# Designing a minibinder against AcuB

The starting design is an 81-residue minibinder that lays two helices and an N-terminal loop against its target, the acetoin utilization protein AcuB from Gallaecimonas. Every structure and outcome here reflects a prediction model's view of the interface rather than a laboratory measurement.

Target sequence: MKVAQAMTTRVVHVYMDTALKEIGDIFAQRPFFHLPVLDEDNRFAGFVSLVDYQANTTPFLNTPAERNVDRELLKKPAHQVMTRQVPTLMPEQDLVSAAKLLLENHYSCLPVVDGDGQLLGVLSWKDVMRIGIAQAERLPADSFL

Starting binder: SSEGDPSRLTEEELRLLQLYQRYSELALRVWVEGIEFLRASKAAGEAYRERAEEYRREFLRAYDKAQEALRRWRERARAKQ

Predicted structure:
């Protein structure tokens, strides 16, 4: 089975100039650990992790104790806090090999890109687990490909 | 107020996400190991089927724990909206 057969193509993403305020809203509403960051040509540029977001904010944001310096943290663009060195996947890559990269690098998802670096989708824990559940609903000898 | 702030995760919400991560990674690791076992095995038999069933059960158990953590996280996230 190939990455293209399992990947998610409707990807929640942000752009390099997206402020941490909007990123925080996404993390509060979705069970995401990493958000893909795209440049203006929709090429994959990096990830903002939940950990990176937490490290660049304070507990005082949106409270009566908030100060001007706290509000300025939310104005930071994604490119100032994102991780740029991220392994990428190709759509024809073996699914098991790609799942091993998720585990080895401790990513909840990895970007799937074409030869030009355009984002085609992401492969996540959820995507691989969906395949595993479908296999587990069949006879064990036939359910693993 | 932090009570109504949708952009801020509580300690319990963060704990539930960490459980979701832990069991998701476990489920994924068991799946990878199970598939590699099947790819390496060239003969069918009772011992082969028994080990394959063990991987299947371990995967389902880890998946169920991940989904329960996610369900509890979603309940708390909705309560904030």
């Amino acid at each position: 089975m190939k990455v293209a057969q399992a990947m998610t193509t409707r990807v929640v993403h942000v752009y390099m100039d997206t402020a941490l305020k909007e990123i925080g809203d996404i993390f509060a509403q979705r069970p995401f650990f990493h958000l893909p960051v795209l440049d203006e040509d929709n090429r994959f540029a990096g990830f903002v992790s939940l950990v990176d977001y937490q490290a660049n904010t304070t507990p005082f944001l949106n409270t009566p104790a908030e100060r001007n310096v706290d509000r300025e943290l939310l104005k930071k663009p994604a490119h100032q806090v994102m991780t740029r060195q991220v392994p990428t996947l190709m759509p024809e890559q073996d699914l098991v090999s790609a799942a091993k990269l998720l585990l080895e690098n401790h990513y909840s998802c990895l970007p799937v890109v074409d030869g030009d670096g355009q984002l085609l989708g992401v492969l996540s824990w959820k995507d691989v687990m969906r395949i595993g559940i479908a296999q587990a609903e069949r006879l064990p000898a036939d359910s693993f490909l | 107020s932090s009570e109504g702030d949708p952009s801020r995760l509580t300690e319990e919400e963060l704990r539930l996400l960490q459980l979701y991560q832990r069991y998701s990674e476990l489920a994924l690791r068991v799946w990878v190991e199970g598939i590699e076992f099947l790819r390496a095995s060239k003969a069918a038999g009772e011992a082969y089927r028994e080990r394959a069933e063990e991987y299947r059960r371990e995967f389902l158990r880890a998946y169920d724990k991940a989904q329960e953590a996610l369900r509890r996280w979603r309940e708390r996230a909705r309560a904030k909206q």

Binder helix 1 runs along a largely hydrophobic target surface that includes F33, V96, L103, W125 and V128. Helix 2 meets target M129, I133 and A136, then the loop around P31. Each variant is made from the parent, the best design so far, and compared with it.

## 1. What does E25Q do?

Result: The variant is expected to be a stronger binder and becomes the parent. Glutamine rests against target L103 and W125 just as glutamate did, so contacts alone do not explain the gain. A neutral amide may cost less than a charge to bury beside these hydrophobic residues.

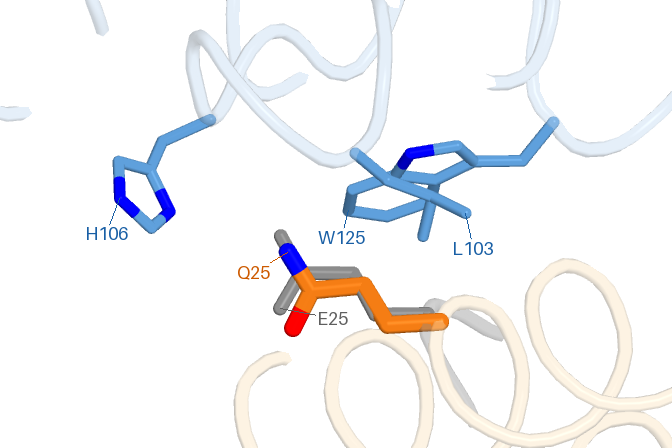
E25Q is shown with the old side chain gray, the new one orange, and target L103, H106 and W125 blue. The close-ups each come from a single predicted structure, whose polar contacts are dashed; the description keeps to bonds found in a majority of the models.

## 2. How does Q21M+L28M+W31L fare?

Result: This combination is predicted to weaken binding and is dropped. Binder position 21 loses target F33, and position 28 loses V128. Leucine at 31 gives up the tryptophan's packing against target L95 and V96 and its hydrogen bond to Q135. Any of these losses could contribute.

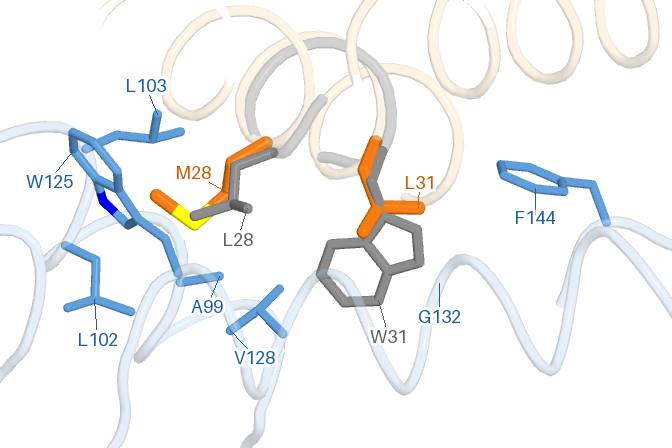
L28M and W31L appear near target L103, W125, V128 and G132.

## 3. What follows from V32W+F59S?

Result: A far weaker binder is expected, so the parent stays. The variant cannot be placed reliably on the target. Tryptophan may crowd the spot where valine met target K100, while serine removes a ring that covered target M129, G132 and I133.

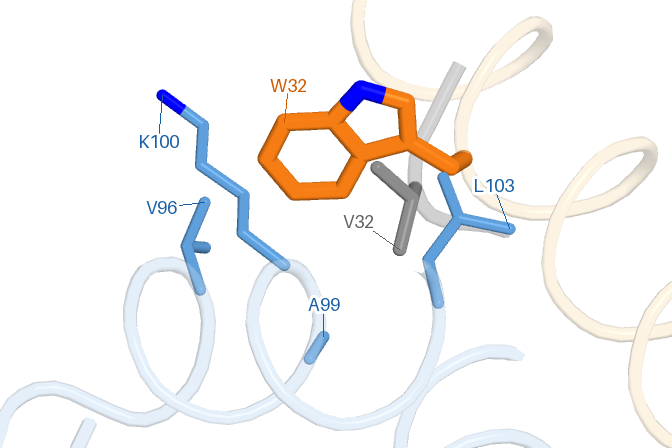
V32W is drawn with target V96, A99, K100 and L103.

## 4. What about L14N+V32Y+W73Q?

Result: These mutations are predicted to weaken binding greatly and are discarded. No dependable bound arrangement emerges. In the parent, L14 only grazes target L50 and Q54, while W73 lies across target Q29, R30 and P31. A bulky ring at binder position 32 is again a suspect, though its effect is not isolated.

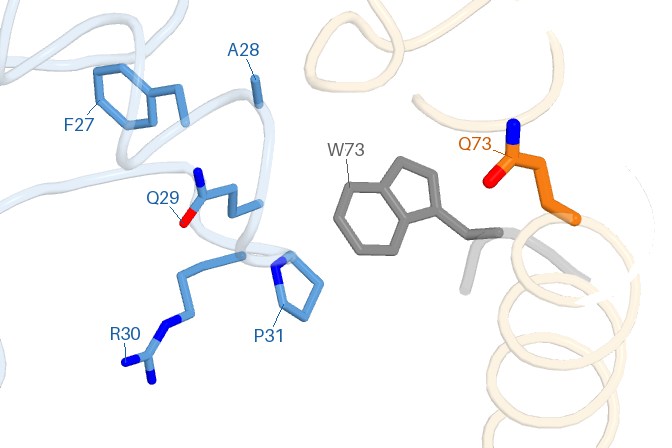
W73Q is overlaid on the parent's pose near target Q29, R30 and P31.

## 5. How does D5P+Y20M+L38E compare?

Result: The variant is expected to be a much weaker binder and is set aside. Its placement is uncertain. The parent's D5 touches target N62, its Y20 meets F33, and its L38 meets F144 and L145. Putting a charge against that last hydrophobic pair is one plausible cost.

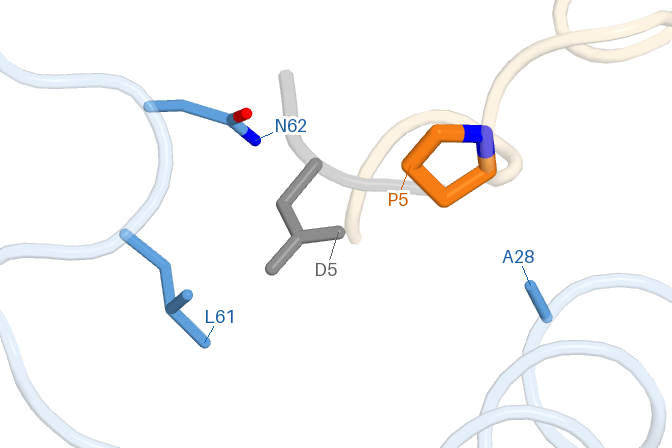
D5P is superimposed on the parent's pose beside target A28, L61 and N62.

## 6. What happens with L17M+R74E?

Result: The pair is predicted to strengthen binding, and both mutations carry forward. Flexible methionine keeps the leucine's contacts with target P31 and F33 and also reaches F32 and L50. R74E removes a positive charge near target K126, although the glutamate finds no steady partner. Fuller packing, less repulsion or both may help.

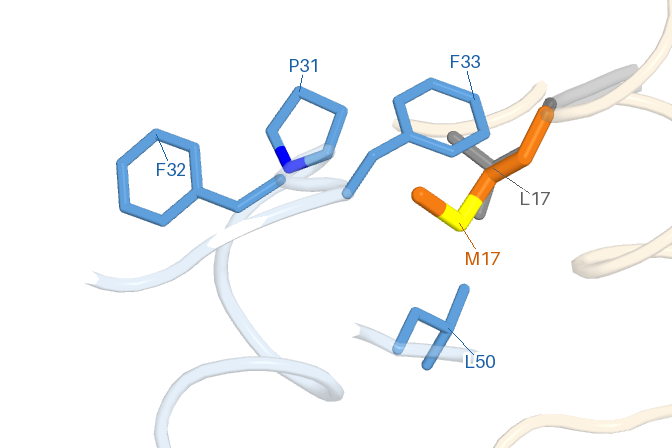
L17M is shown among target P31, F32, F33 and L50.

## 7. Does M17F+L28V+W73V change anything?

Result: Predicted binding is about the same, and the parent is retained. Binder positions 17 and 73 each now touch only target F32, and V28 loses target L102. New binder loop contacts with target F32 and Q54 may compensate.

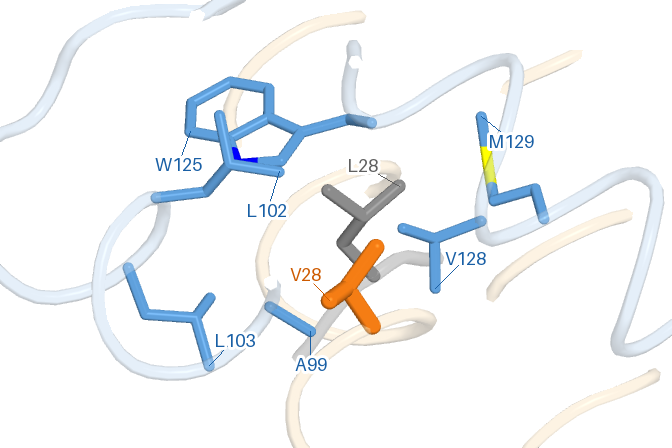
L28V appears with target L102, L103, W125 and V128.

## 8. What is the effect of A77V?

Result: The variant is expected to bind much like the parent and is not adopted. Alanine only brushes target A28, and valine brushes A28 and Q29. This position seems too peripheral for a little extra bulk to matter.

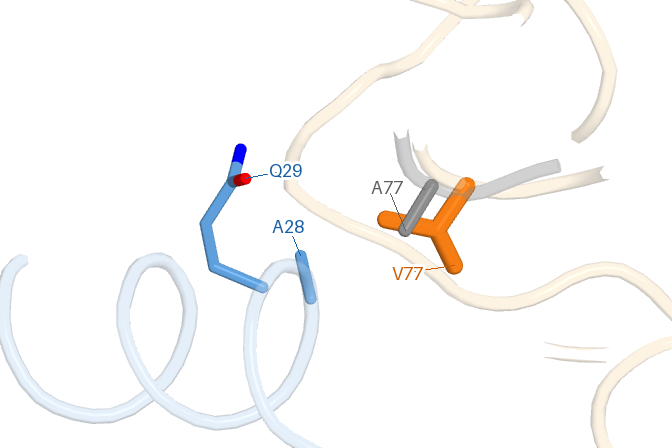
A77V is drawn beside target A28 and Q29.

## 9. How does L28V+W73F turn out?

Result: Little change in binding is predicted, so the parent stands. Valine loses target L102 but holds L103, W125 and V128. Phenylalanine at 73 retains only target P31, again suggesting that the tryptophan's broad coverage is dispensable.

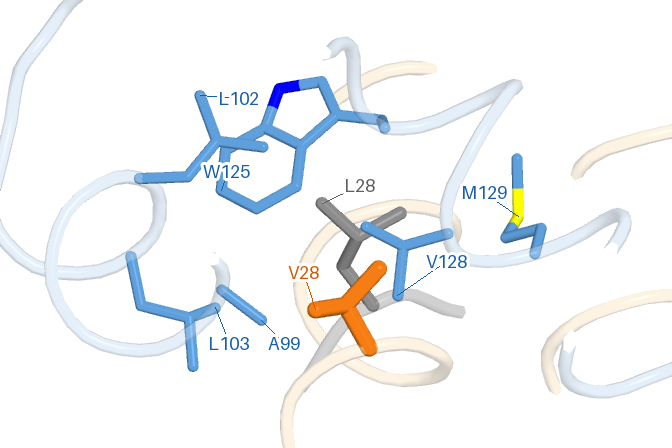
L28V is pictured among target L102, L103, W125 and V128.

## 10. What comes of S24A?

Result: The mutation is predicted to weaken binding, and serine stays. Both side chains sit against target W125 and M129, so the contacts offer no clear cause. Serine's hydroxyl may contribute something that packing alone does not reveal.

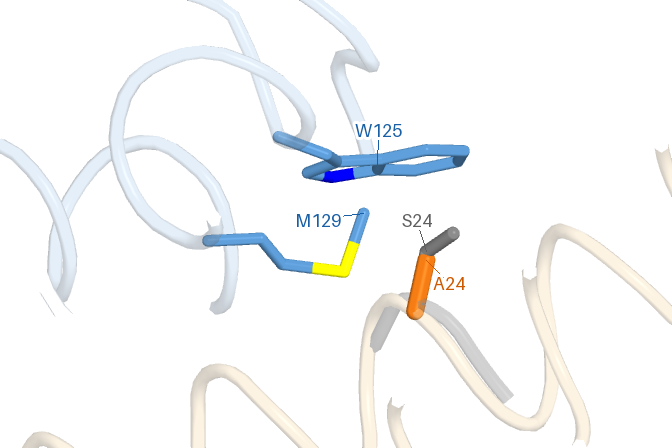
S24A is shown against target W125 and M129.

## 11. What does P6H do?

Result: A weaker binder is expected, so proline is kept. Histidine settles against target A28, which proline only skimmed, but binder L9 loses that contact. The loop's hydrogen bonds to target N62 and Y53 also disappear. Proline's rigidity may help shape this loop.

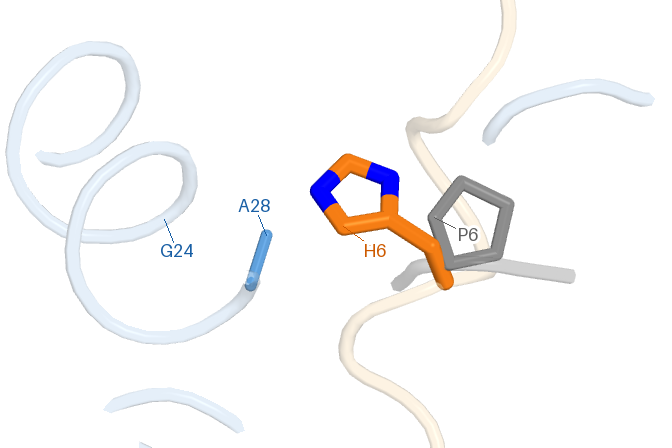
P6H appears near target G24 and A28, with the parent overlaid on the variant's pose.

## 12. How does L60A+K80L fare?

Result: This pair is predicted to weaken binding and is dropped. Alanine at 60 no longer reaches target A136, while binder position 80 has no steady contact before or after. The shortened side chain is the likelier cause, though neither mutation is tested alone.

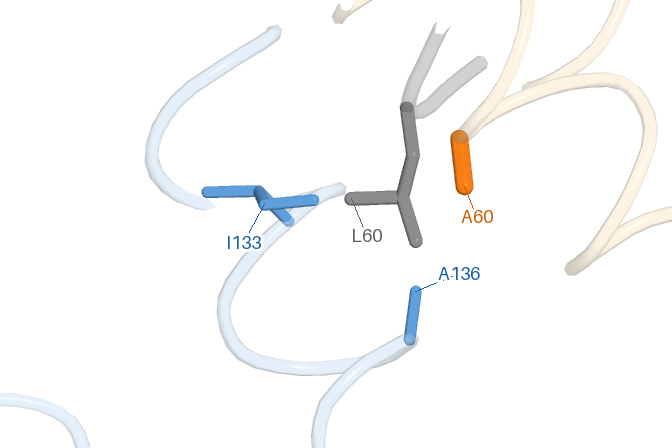
L60A is drawn with target I133 and A136.

## 13. What about L28W+W73L?

Result: The variant is expected to be a far weaker binder and is discarded. The model finds no trustworthy placement. Because position 73 has accepted smaller hydrophobic residues, suspicion falls on tryptophan overfilling the space among target L102, L103, W125 and V128.

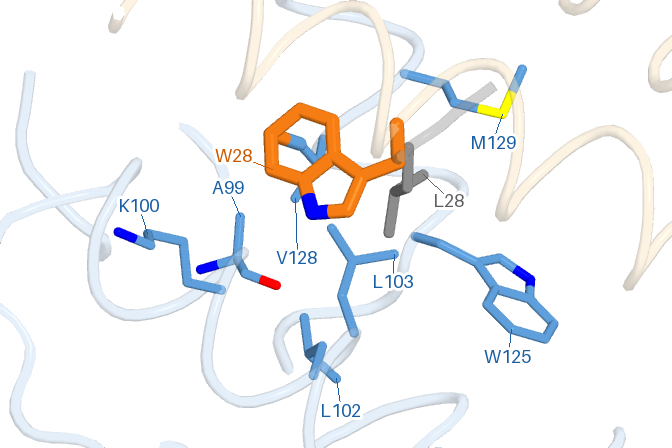
L28W is shown among target A99, L102, L103, W125 and V128.

## 14. What happens with S24V+L28F?

Result: Together they are predicted to weaken binding sharply, and the parent remains. Valine still meets target W125 and M129, while phenylalanine trades target L102 for A99. The binder loop also loses contacts. Enlarging side chains a helical turn apart may strain the fit around target W125.

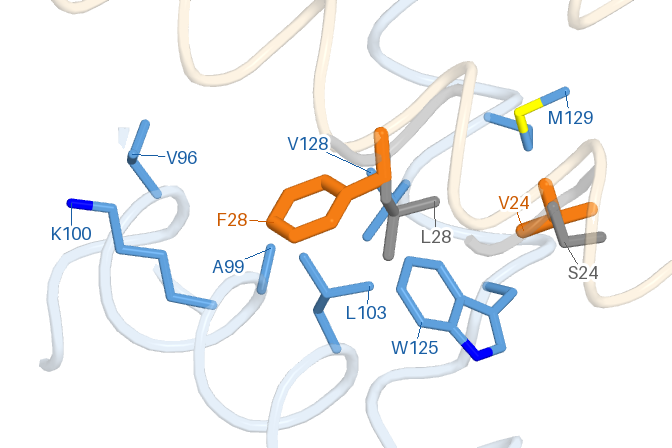
S24V and L28F appear with target A99, L103, W125 and M129.

## 15. How does Q21A+L28I+R39Q compare?

Result: A stronger binder is expected, and all three mutations enter the parent. Alanine keeps target F33 and W125, and isoleucine keeps L103, W125 and V128. Glutamine at 39 gives up a salt bridge to target D94. Elsewhere, binder Y48 gains target D142 and binder F59 gains A136. Smaller or reshaped side chains may let the helices seat better, but no single mutation can take the credit.

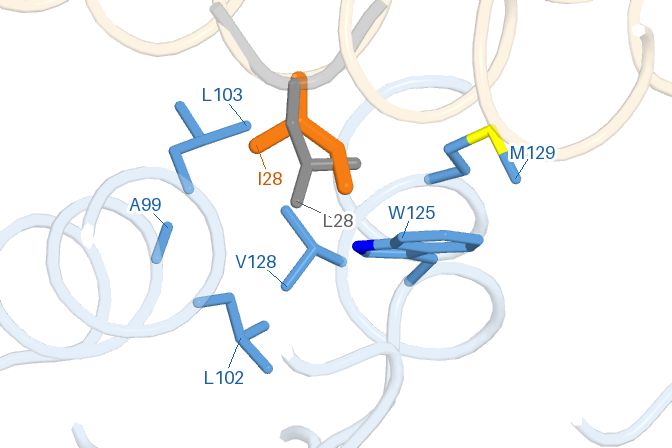
L28I is pictured with target L102, L103, W125 and V128.

## 16. What follows from I28R+R56A?

Result: The pair is predicted to weaken binding greatly and is rejected. No reliable complex emerges. Arginine would bring a charge into the hydrophobic patch around target L103 and W125, and alanine cannot make binder R56's hydrogen bond to the target A136 backbone. Either could be costly.

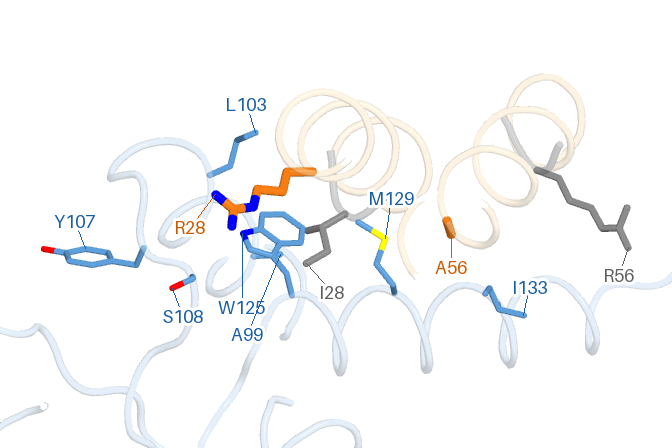
I28R and R56A are drawn with target L103, W125, M129 and I133.

## 17. What is the effect of Y63M?

Result: The variant is expected to be a weaker binder, so tyrosine stays. Methionine still touches target M129 and I133, but binder F59 loses M129. The rigid tyrosine ring may support neighboring packing better than a flexible chain does.

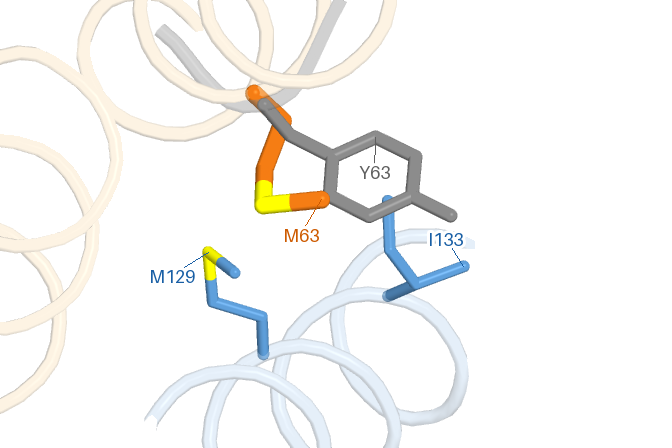
Y63M is shown beside target M129 and I133.

## 18. How does I28V+Y48F turn out?

Result: Predicted binding is essentially unchanged, and neither mutation is kept. Valine preserves the contacts with target L103, W125 and V128. Binder position 48 loses its hydroxyl and its contact with target D142, apparently at little cost.

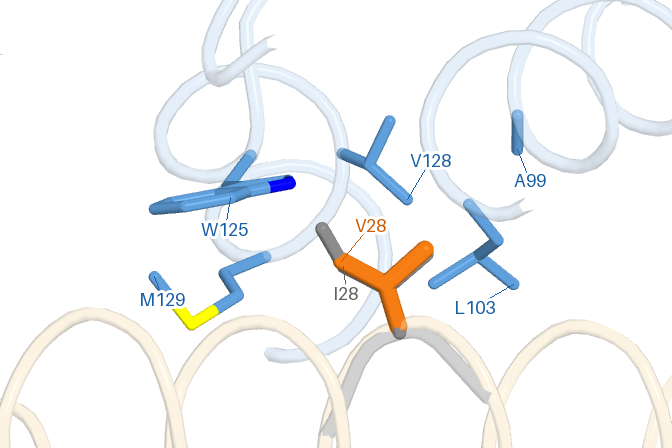
I28V appears among target L103, W125 and V128.

## 19. What comes of G4S+I35V?

Result: The variant is expected to bind about as well as the parent, which stays. Binder position 4 has no steady contact either way. The shorter valine at 35 keeps target V96 but loses L145, suggesting that the extra reach is optional.

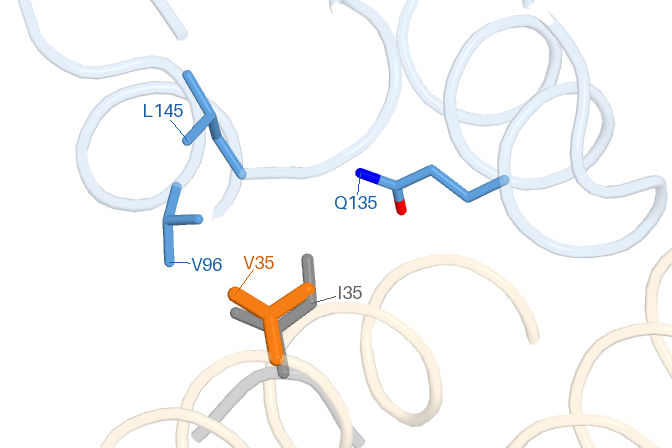
I35V is drawn with target V96, Q135 and L145.

## The best design

Variant 15 is the best overall. It carries L17M+Q21A+E25Q+L28I+R39Q+R74E and is expected to be a far stronger binder than the starting design, with a confidently predicted interface.

Final binder: SSEGDPSRLTEEELRLMQLYARYSQLAIRVWVEGIEFLQASKAAGEAYRERAEEYRREFLRAYDKAQEALRRWEERARAKQ

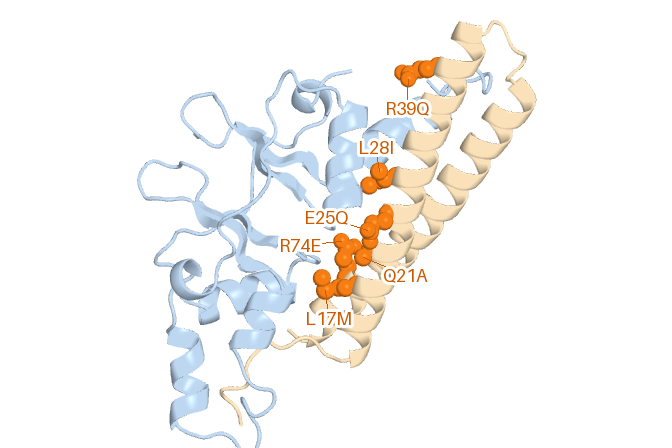
The final complex shows the target in pale blue and the binder in pale orange, with mutated side chains as orange spheres.

## What this target wants

The predictions favor a closely fitted, mostly hydrophobic face on binder helix 1. Position 28 suits isoleucine, valine or leucine against target L103, W125 and V128. Nearby, single mutations support neutral glutamine at 25 and serine at 24. Methionine at 17, alanine at 21, tryptophan at 31 and leucine at 38 also appear suitable, though that evidence comes from combined mutations.

On helix 2, the predictions favor aromatic F59 and Y63 over target M129 and I133, with binder R56 and L60 reaching target A136. Of these, only Y63 is tested alone. Binder positions 35, 73 and 77 tolerate some variation.

The features to avoid are those that accompany much weaker predicted binding: aromatic bulk at binder positions 28 or 32, and charge at 28 or 38. The predictions also favor keeping proline at 6 and possibly avoiding a positive charge at 74, near target K126.